A tyrosine on one of the target's helices is the landmark of this site, an aromatic ring on a surface that also includes proline-rich loops and several acidic side chains. The target is a GyrI-like small molecule binding domain-containing protein from Pseudonocardia, and the binder is a nanobody of 126 residues.

Target sequence: MTTSTSVPDVIDIPARDVLTVDGAGAPESPEFGTAIQALYAVRAALGDLTDVPLEGTYTQGGDPAAFDLDAPQGWQWRLAVPAPAGATEDAVAAAAAPFGVAVRLRHVPAQRVARLLHHGPYSAERPALEALRRFVAAQGRTPAEGHTEVYLTDPSTVPPEELRTWLQLSLDDDRGSAADAPARRRA

Starting nanobody: EVQLLESGGGEVQPGGSLRLSCAASGFEFILYAMSWYRQAPGKQREWVSTISIFLRTHYAESVKGRFTISRDNAKNTLYLQMSSLRAEDTAVYYCAAARGFFGGVDYEDESSYEYWGQGTLVTVKP

Co-folded model of the target and the binder:
Amino acid sequence: MTTSTSVPDVIDIPARDVLTVDGAGAPESPEFGTAIQALYAVRAALGDLTDVPLEGTYTQGGDPAAFDLDAPQGWQWRLAVPAPAGATEDAVAAAAAPFGVAVRLRHVPAQRVARLLHHGPYSAERPALEALRRFVAAQGRTPAEGHTEVYLTDPSTVPPEELRTWLQLSLDDDRGSAADAPARRRA
Amino acid sequence: EVQLLESGGGEVQPGGSLRLSCAASGFEFILYAMSWYRQAPGKQREWVSTISIFLRTHYAESVKGRFTISRDNAKNTLYLQMSSLRAEDTAVYYCAAARGFFGGVDYEDESSYEYWGQGTLVTVKP
């Protein structure tokens, strides 16, 4: 028995402020790496040195059930970390400027998610994601678009067999497609 | 043409301090975990410290509390601030880079590292 006992569960994640970077394509690209370091550097520049997991939300612009783990060139992604207390859009933009990456400060409303802990290499996530989708279906629900991974371990310093990742599917149907793109555009 | 060029080595008295630098070029520094290794005369090379792409730091037990690793991604430079130096810290110090965002990296395993510097000598006088 080499895997931990992993049982899907449902949790509520409180509303929170996050820093995000959006991008597209395979996660092994320089753009993805730059986004990661920009997020952590902005946190540090704003005085928050707490170790926090990176979150990545991955989509293909279609049916969540059809998301293909083996076709990352077609992915769109949003990387997120908790925003430091007191962060403002201007301070975030100033701290991110050296990276040439649009780091955004966003409010995320409370979410209900189904999750399953995956232990081991990212390349082996398919069975866990499939189990999580079956769990959601057994609840009579369809997950919202977007498959989220919460990276509890740092893949650049942790061996593959020791990686730990929450796989999450949002249970909030139709979260008010009103993306809260605020009425005033600012540039 | 990848380069990792260490500098800052020299002779120092016990209890002294030195700061090592490793200037990197020819690769995407930001995608790499960066480490210091050292090799004392007649011994195997051993891991000293790592700073990850998430900016987390890790230290060998023998140097914890005395050495501080850091990186400046704008300058593509890795640093090791060494203090409270002891005779057993005498070694050639090497800078090393591992790219393993996906698939994981074992930072204490030399085979994880794609690039190595030529080393800088630190001598702590008896």
């Amino acid at each position: 028995m080499t895997t931990s006992t992993s049982v899907p569960d449902v949790i509520d994640i409180p509303a929170r402020d996050v820093l995000t970077v959006d991008g597209a394509g395979a996660p092994e690209s320089p753009e993805f790496g730059t986004a990661i370091q920009a997020l952590y550097a902005v946190r540090a520049a704003l005085g928050d040195l707490t170790d926090v997991p990176l979150e990545g939300t991955y989509t293909q612009g279609g049916d969540p059930a059809a998301f293909d783990l083996d076709a990352p060139q077609g992915w769109q992604w949003r990387l997120a970390v908790p925003a430091p207390a007191g962060a403002t859009e201007d301070a975030v933009a100033a701290a991110a400027a050296p990276f040439g990456v649009a780091v955004r400060l966003r409010h995320v409303p409370a979410q209900r998610v189904a999750r399953l802990l995956h232990h081991g290499p990212y390349s082996a996530e398919r069975p866990a994601l499939e189990a999580l989708r079956r769990f959601v279906a057994a609840q009579g629900r369809t997950p919202a678009e977007g498959h989220t991974e919460v990276y509890l371990t740092d893949p650049s310093t942790v061996p593959p067999e020791e990686l730990r990742t929450w796989l999450q599917l949002s249970l909030d149907d139709d979260r008010g497609s009103a993306a809260d793109a605020p009425a005033r555009r600012r540039a | 043409e990848v380069q990792l060029l260490e500098s800052g080595g020299g002779e120092v008295q016990p209890g002294g301090s030195l700061r090592l630098s490793c200037a990197a070029s020819g690769f995407e520094f930001i995608l790499y975990a960066m480490s210091w290794y050292r090799q004392a005369p007649g011994k195997q090379r051993e891991w000293v410290s790592t700073i990850s792409i998430f900016l987390r730091t890790h230290y060998a037990e023998s140097v914890k509390g005395r050495f501080t690793i850091s990186r400046d991604n704008a300058k593509n430079t890795l640093y090791l601030q060494m203090s409270s130096l002891r005779a057993e810290d005498t070694a050639v110090y090497y800078c090393a880079a591992a790219r393993g965002f996906f698939g994981g990296v074992d930072y204490e395993d030399e085979s994880s590292y794609e690039y190595w510097g030529q080393g800088t000598l630190v001598t702590v006088k008896p």

All structures and effects here are computed rather than measured, with each effect reflecting how a predicted interface is rated. Residues are numbered sequentially along each chain, not by an antibody scheme. Each step makes one mutation in the template, the best nanobody so far.

The first step, L31->I in CDR1, leaves predicted binding about the same. Leucine only grazes target S29, P30 and G33, and isoleucine does likewise while also brushing target E28. With contact so light, the position of the branch appears to matter little, and the template keeps leucine.

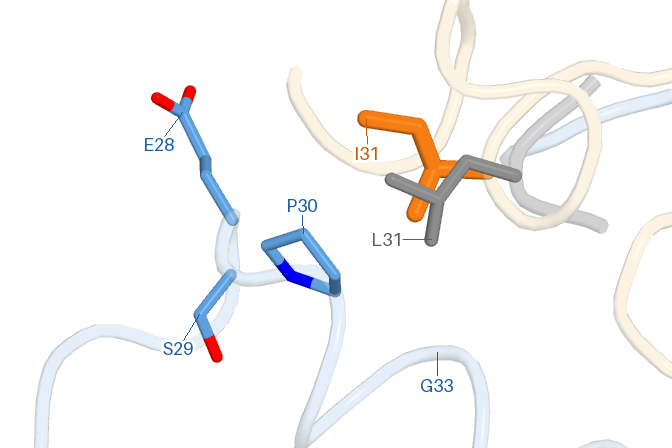
L31->I beside target E28, S29, P30 and G33, with the old side chain gray, the new one orange and target residues blue. Each close-up shows one of several predicted models, with close polar atoms joined by dashes; the description keeps to bonds found in a majority of the models.

G100->A in CDR3 is neutral in the calculation. Glycine lies at the fringe of target P155 and S156. The added methyl group rests against S156, but binder I53 loses its packing on that same serine, so one contact may simply replace another. Glycine stays.

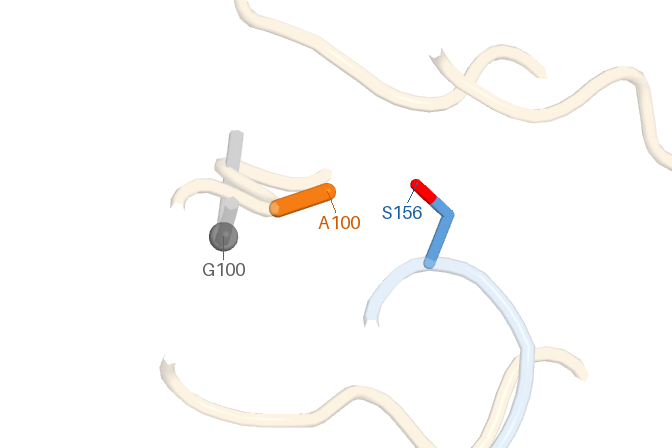
G100->A, shown with target S156.

For G104->Y, also in CDR3, the predicted effect is negative. Glycine skims target P155, V158, P159 and P160, whereas the tyrosine variant cannot be placed with confidence, so its contacts are unknown. There may be too little room for a ring, or the loop may need the backbone freedom of glycine. The mutation is dropped.

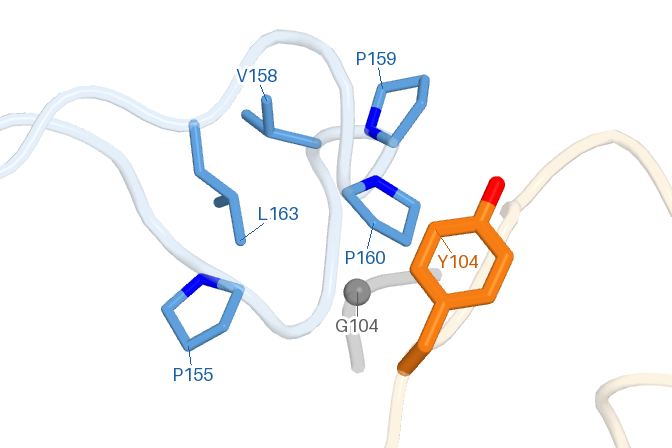
G104->Y, shown with target P155, V158, P159, P160 and L163.

With Y107->I, further along CDR3, the modelled interface improves. Both side chains lie against target T157, so the contacts alone do not explain the gain. A compact aliphatic group may fit the threonine's methyl group better than a long phenol does. I107 enters the template.

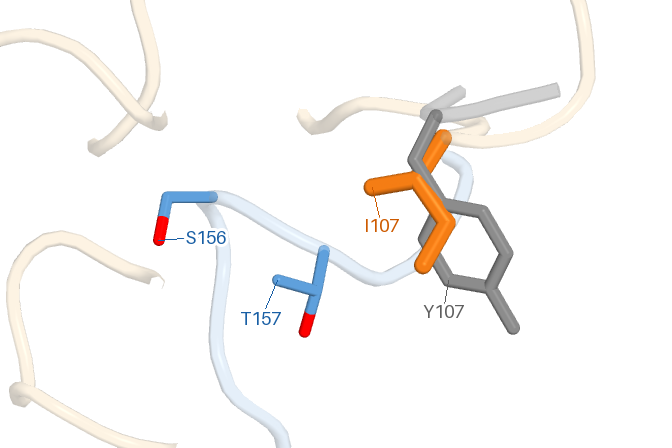
Y107->I beside target S156 and T157.

I53->L in CDR2 gives a better predicted binder. Either residue packs against target S156 and hydrogen bonds to it through the backbone, so no new partner accounts for the difference. Leucine branches one carbon further from the main chain, which may let this part of the loop settle more comfortably. The template now carries L53 and I107.

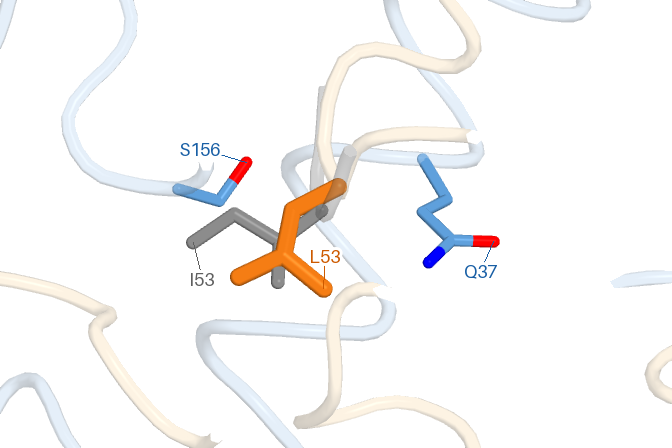
I53->L, shown with target Q37 and S156.

The calculation is indifferent to R56->F in CDR2. Arginine lies against target D51, forms a salt bridge with it and hydrogen bonds to the backbone of target V52. Phenylalanine gives up both polar interactions but packs against target Y40, D51 and D154. The broader packing plausibly offsets the loss, and R56 is retained.

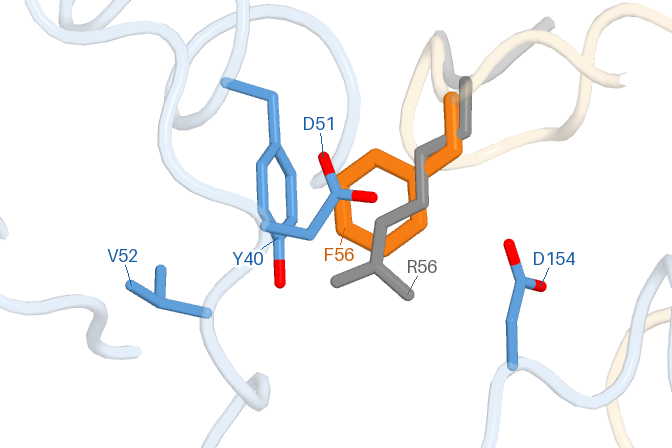
R56->F among target Y40, D51, V52 and D154.

F54->I in CDR2 is predicted to destabilize the complex. The phenyl ring spans target I36, L54, D154, P155 and the helix tyrosine, Y40, a largely nonpolar group well suited to a broad hydrophobic side chain. Isoleucine reaches only Y40 and D154, and the neighboring binder L55 comes away from target Q37 and A41. A new backbone hydrogen bond from binder L53 to target Q37 evidently does not compensate, and the template keeps F54.

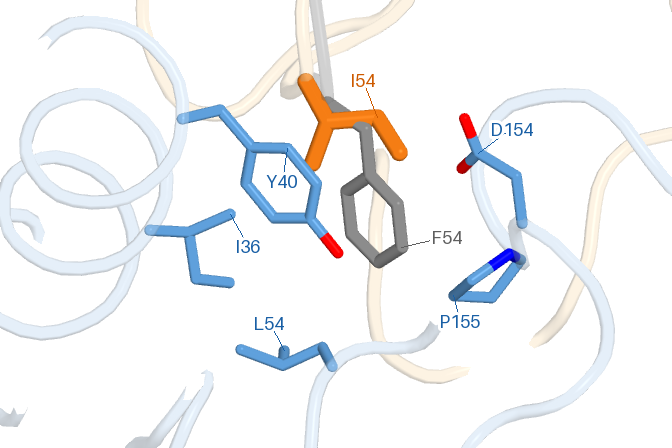
F54->I among target I36, Y40, L54, D154 and P155.

At the adjacent CDR2 position, L55->F is strongly disfavored by the calculation. Leucine sits against Q37 and A41 on the target helix. Phenylalanine, though larger, holds only Q37, while binder R56 picks up a contact with target D154. A rigid, flat ring probably cannot follow the helix surface as leucine does, and the mutation is set aside.

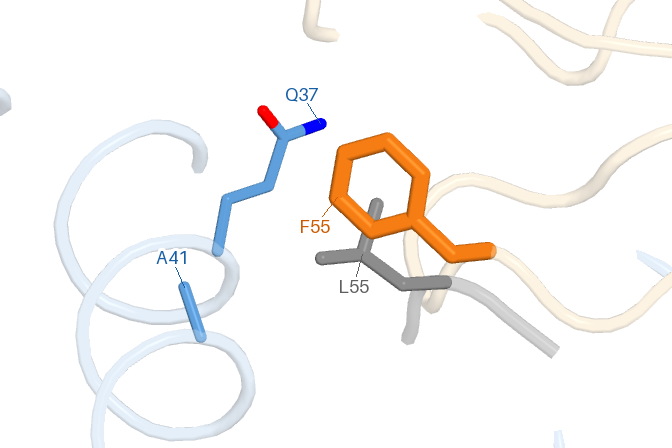
L55->F beside target Q37 and A41.

F54->M yields a poorer predicted binder than the template. Methionine preserves the contacts with target Y40, L54, D154 and P155 and loses the one with I36. Reaching most of the same neighbors thus seems insufficient: a slender, flexible chain lacks the broad face of a ring and generally costs more to hold in place. Phenylalanine remains.

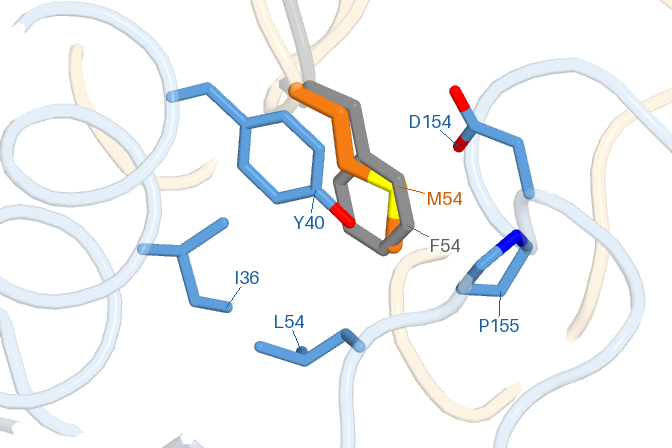
F54->M, shown with target I36, Y40, L54, D154 and P155.

On making L55->I, the modelled interface deteriorates sharply. The leucine contacts with target Q37 and A41 vanish, and isoleucine finds no lasting partner in their place. Since the two side chains are isomers of similar hydrophobicity, shape is the likely cause, a reading that also fits the phenylalanine variant. The template keeps L55.

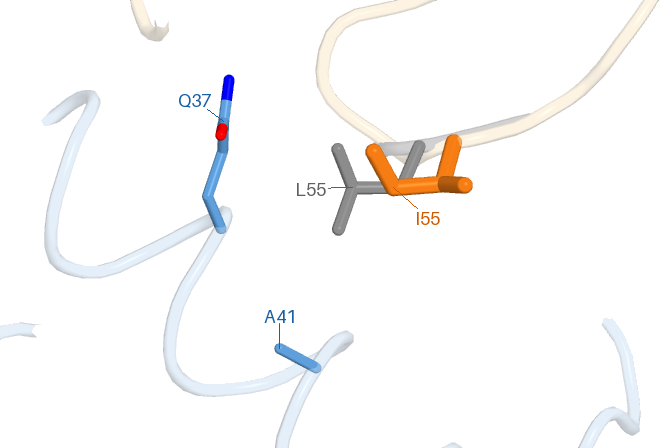
L55->I beside target Q37 and A41.

The predicted effect of L53->T in CDR2 is negative. Threonine keeps the packing and backbone hydrogen bond to target S156, and adds both a side-chain hydrogen bond to that serine and a backbone one to target Q37. These contacts do not explain the decline, although polar groups must shed water to form such bonds. Threonine and isoleucine both branch at the beta carbon and both rank below leucine, which suggests that early branching suits this position poorly. L53 stays.

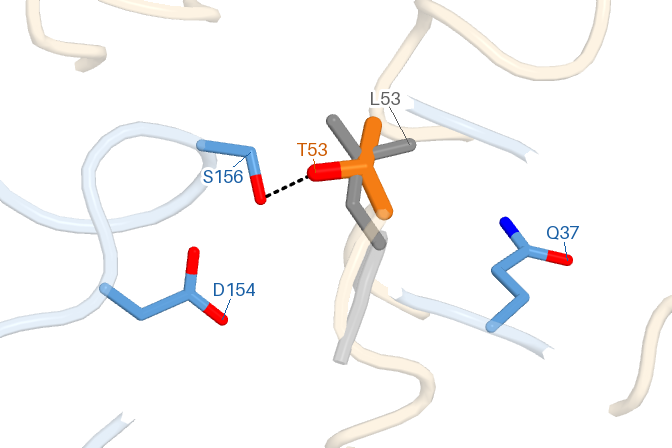
L53->T, shown with target Q37, D154 and S156.

F54->G produces a far poorer predicted binder. Without a side chain, the packing against target I36, Y40, L54, D154 and P155 dwindles to faint contact with I36 and Y40, and binder L55 again lets go of target Q37 and A41. Binder L53 gains a backbone hydrogen bond to Q37 and binder R56 settles against D154, but these seem a poor exchange for leaving the nonpolar patch uncovered. The template retains F54.

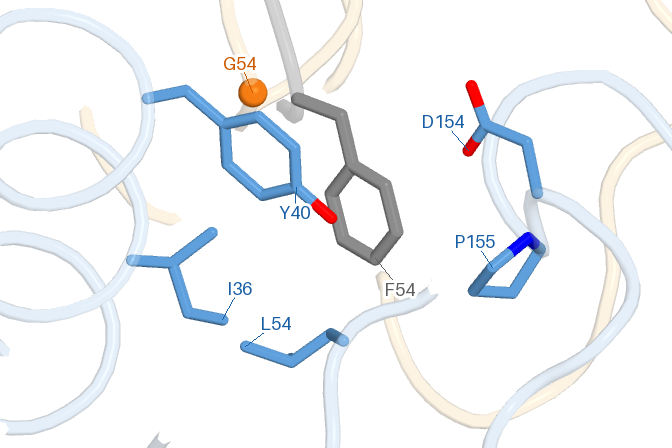
F54->G among target I36, Y40, L54, D154 and P155.

H58->E in CDR2 makes no appreciable difference to the prediction. Histidine leans on target T157, while glutamate has no persistent contact with the target. The histidine contact therefore looks dispensable, perhaps because binder I107 also covers that threonine. The template is unchanged.

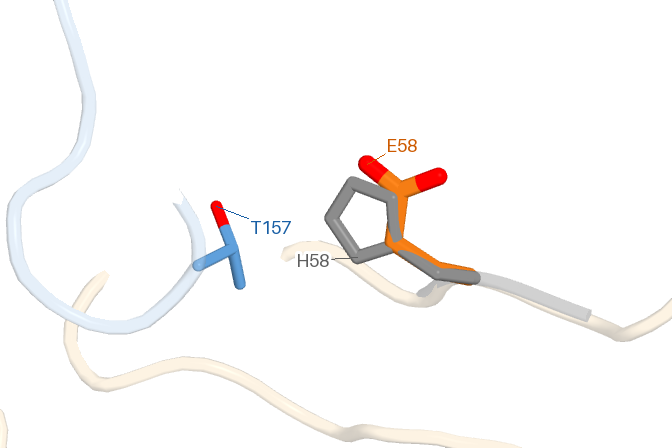
H58->E beside target T157.

R99->A in CDR3 gives an equally good predicted binder, or nearly so. Arginine hydrogen bonds to the backbone of target E28, and alanine has no consistent partner. Nearby aromatic contacts also shift: binder F101 leaves target I36, and binder F102 exchanges target P27 for target L54. Either the hydrogen bond contributes little or the changes balance out, and R99 is kept.

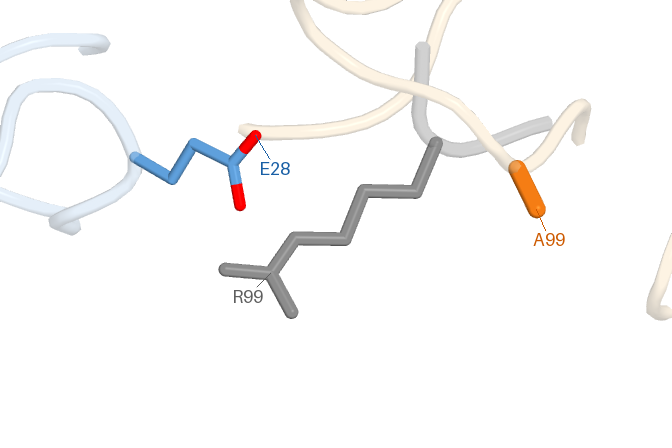
R99->A beside target E28.

I30->V in CDR1 is predicted to stabilize the complex. Isoleucine packs against target T34 and Q37. Valine, one carbon smaller, keeps the packing and backbone hydrogen bond to Q37 but trades T34 for target P30 and G33. Glycine leaves a shallow spot on a helix surface, and the shorter side chain may nestle closer there. V30 joins L53 and I107 in the template.

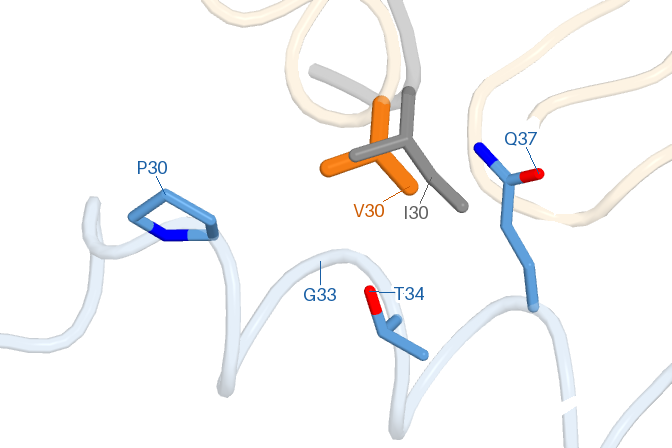
I30->V, shown with target P30, G33, T34 and Q37.

For F54->S, the predicted effect is strongly negative. Serine still meets target Y40 and forms a hydrogen bond with target D154, but it gives up the ring's packing against target I36, L54 and P155. The losses spread: binder L53 no longer rests on target S156, binder L55 parts from target Y40, and the template's salt bridge between binder R99 and target E28 breaks. With serine and glycine costing more than isoleucine and methionine, this position appears to need a large nonpolar surface. F54 stays.

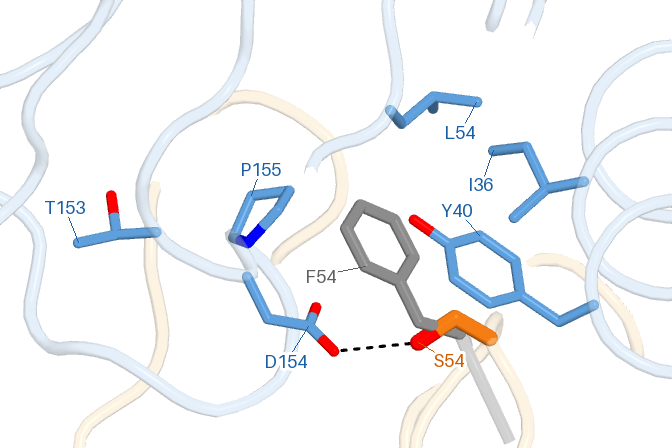
F54->S among target I36, Y40, L54, T153, D154 and P155.

The best design of the series carries I30->V, I53->L and Y107->I, one mutation in each CDR. It is a far better predicted binder than the starting nanobody, and its interface is modelled with confidence.

Final nanobody: EVQLLESGGGEVQPGGSLRLSCAASGFEFVLYAMSWYRQAPGKQREWVSTISLFLRTHYAESVKGRFTISRDNAKNTLYLQMSSLRAEDTAVYYCAAARGFFGGVDIEDESSYEYWGQGTLVTVKP

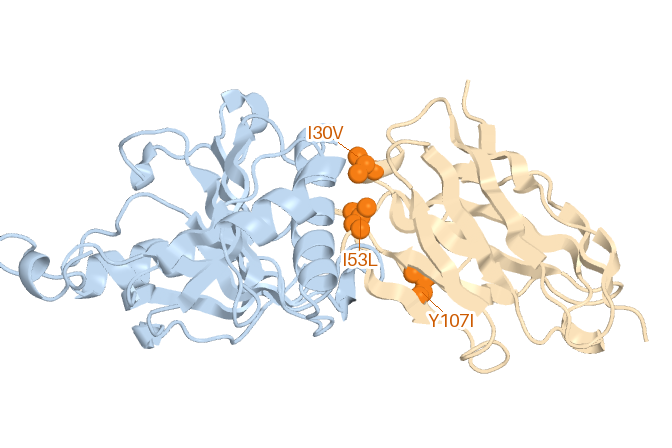
The whole final complex, with the target pale blue, the nanobody pale orange and the side chains that differ from the start as orange spheres.

The predictions favor a binder anchored by two adjacent CDR2 residues. Binder position 54 does best with a broad aromatic ring, phenylalanine, lying across target I36, Y40, L54, D154 and P155. Position 55 does best with leucine, which follows the target helix at Q37, Y40 and A41. Around this pair, the calculation prefers aliphatic side chains of particular shapes: valine at 30 against target P30, G33 and Q37, leucine at 53 against target S156, and isoleucine at 107 against target T157. Binder F101 and F102 add extensive aromatic packing, and the backbone of binder V105 hydrogen bonds to that of target P155 and V158, though no step tests their importance. Binder positions 31, 56, 58, 99 and 100 each tolerate the one replacement tried, even where it removes a salt bridge or hydrogen bond.

The changes to avoid, according to the predictions, are loss of the ring at 54, above all to glycine or serine, phenylalanine or isoleucine at 55, beta branching at 53, and a bulky ring in place of G104. At this site, the calculation appears to reward a well-fitted nonpolar shape more than an additional hydrogen bond.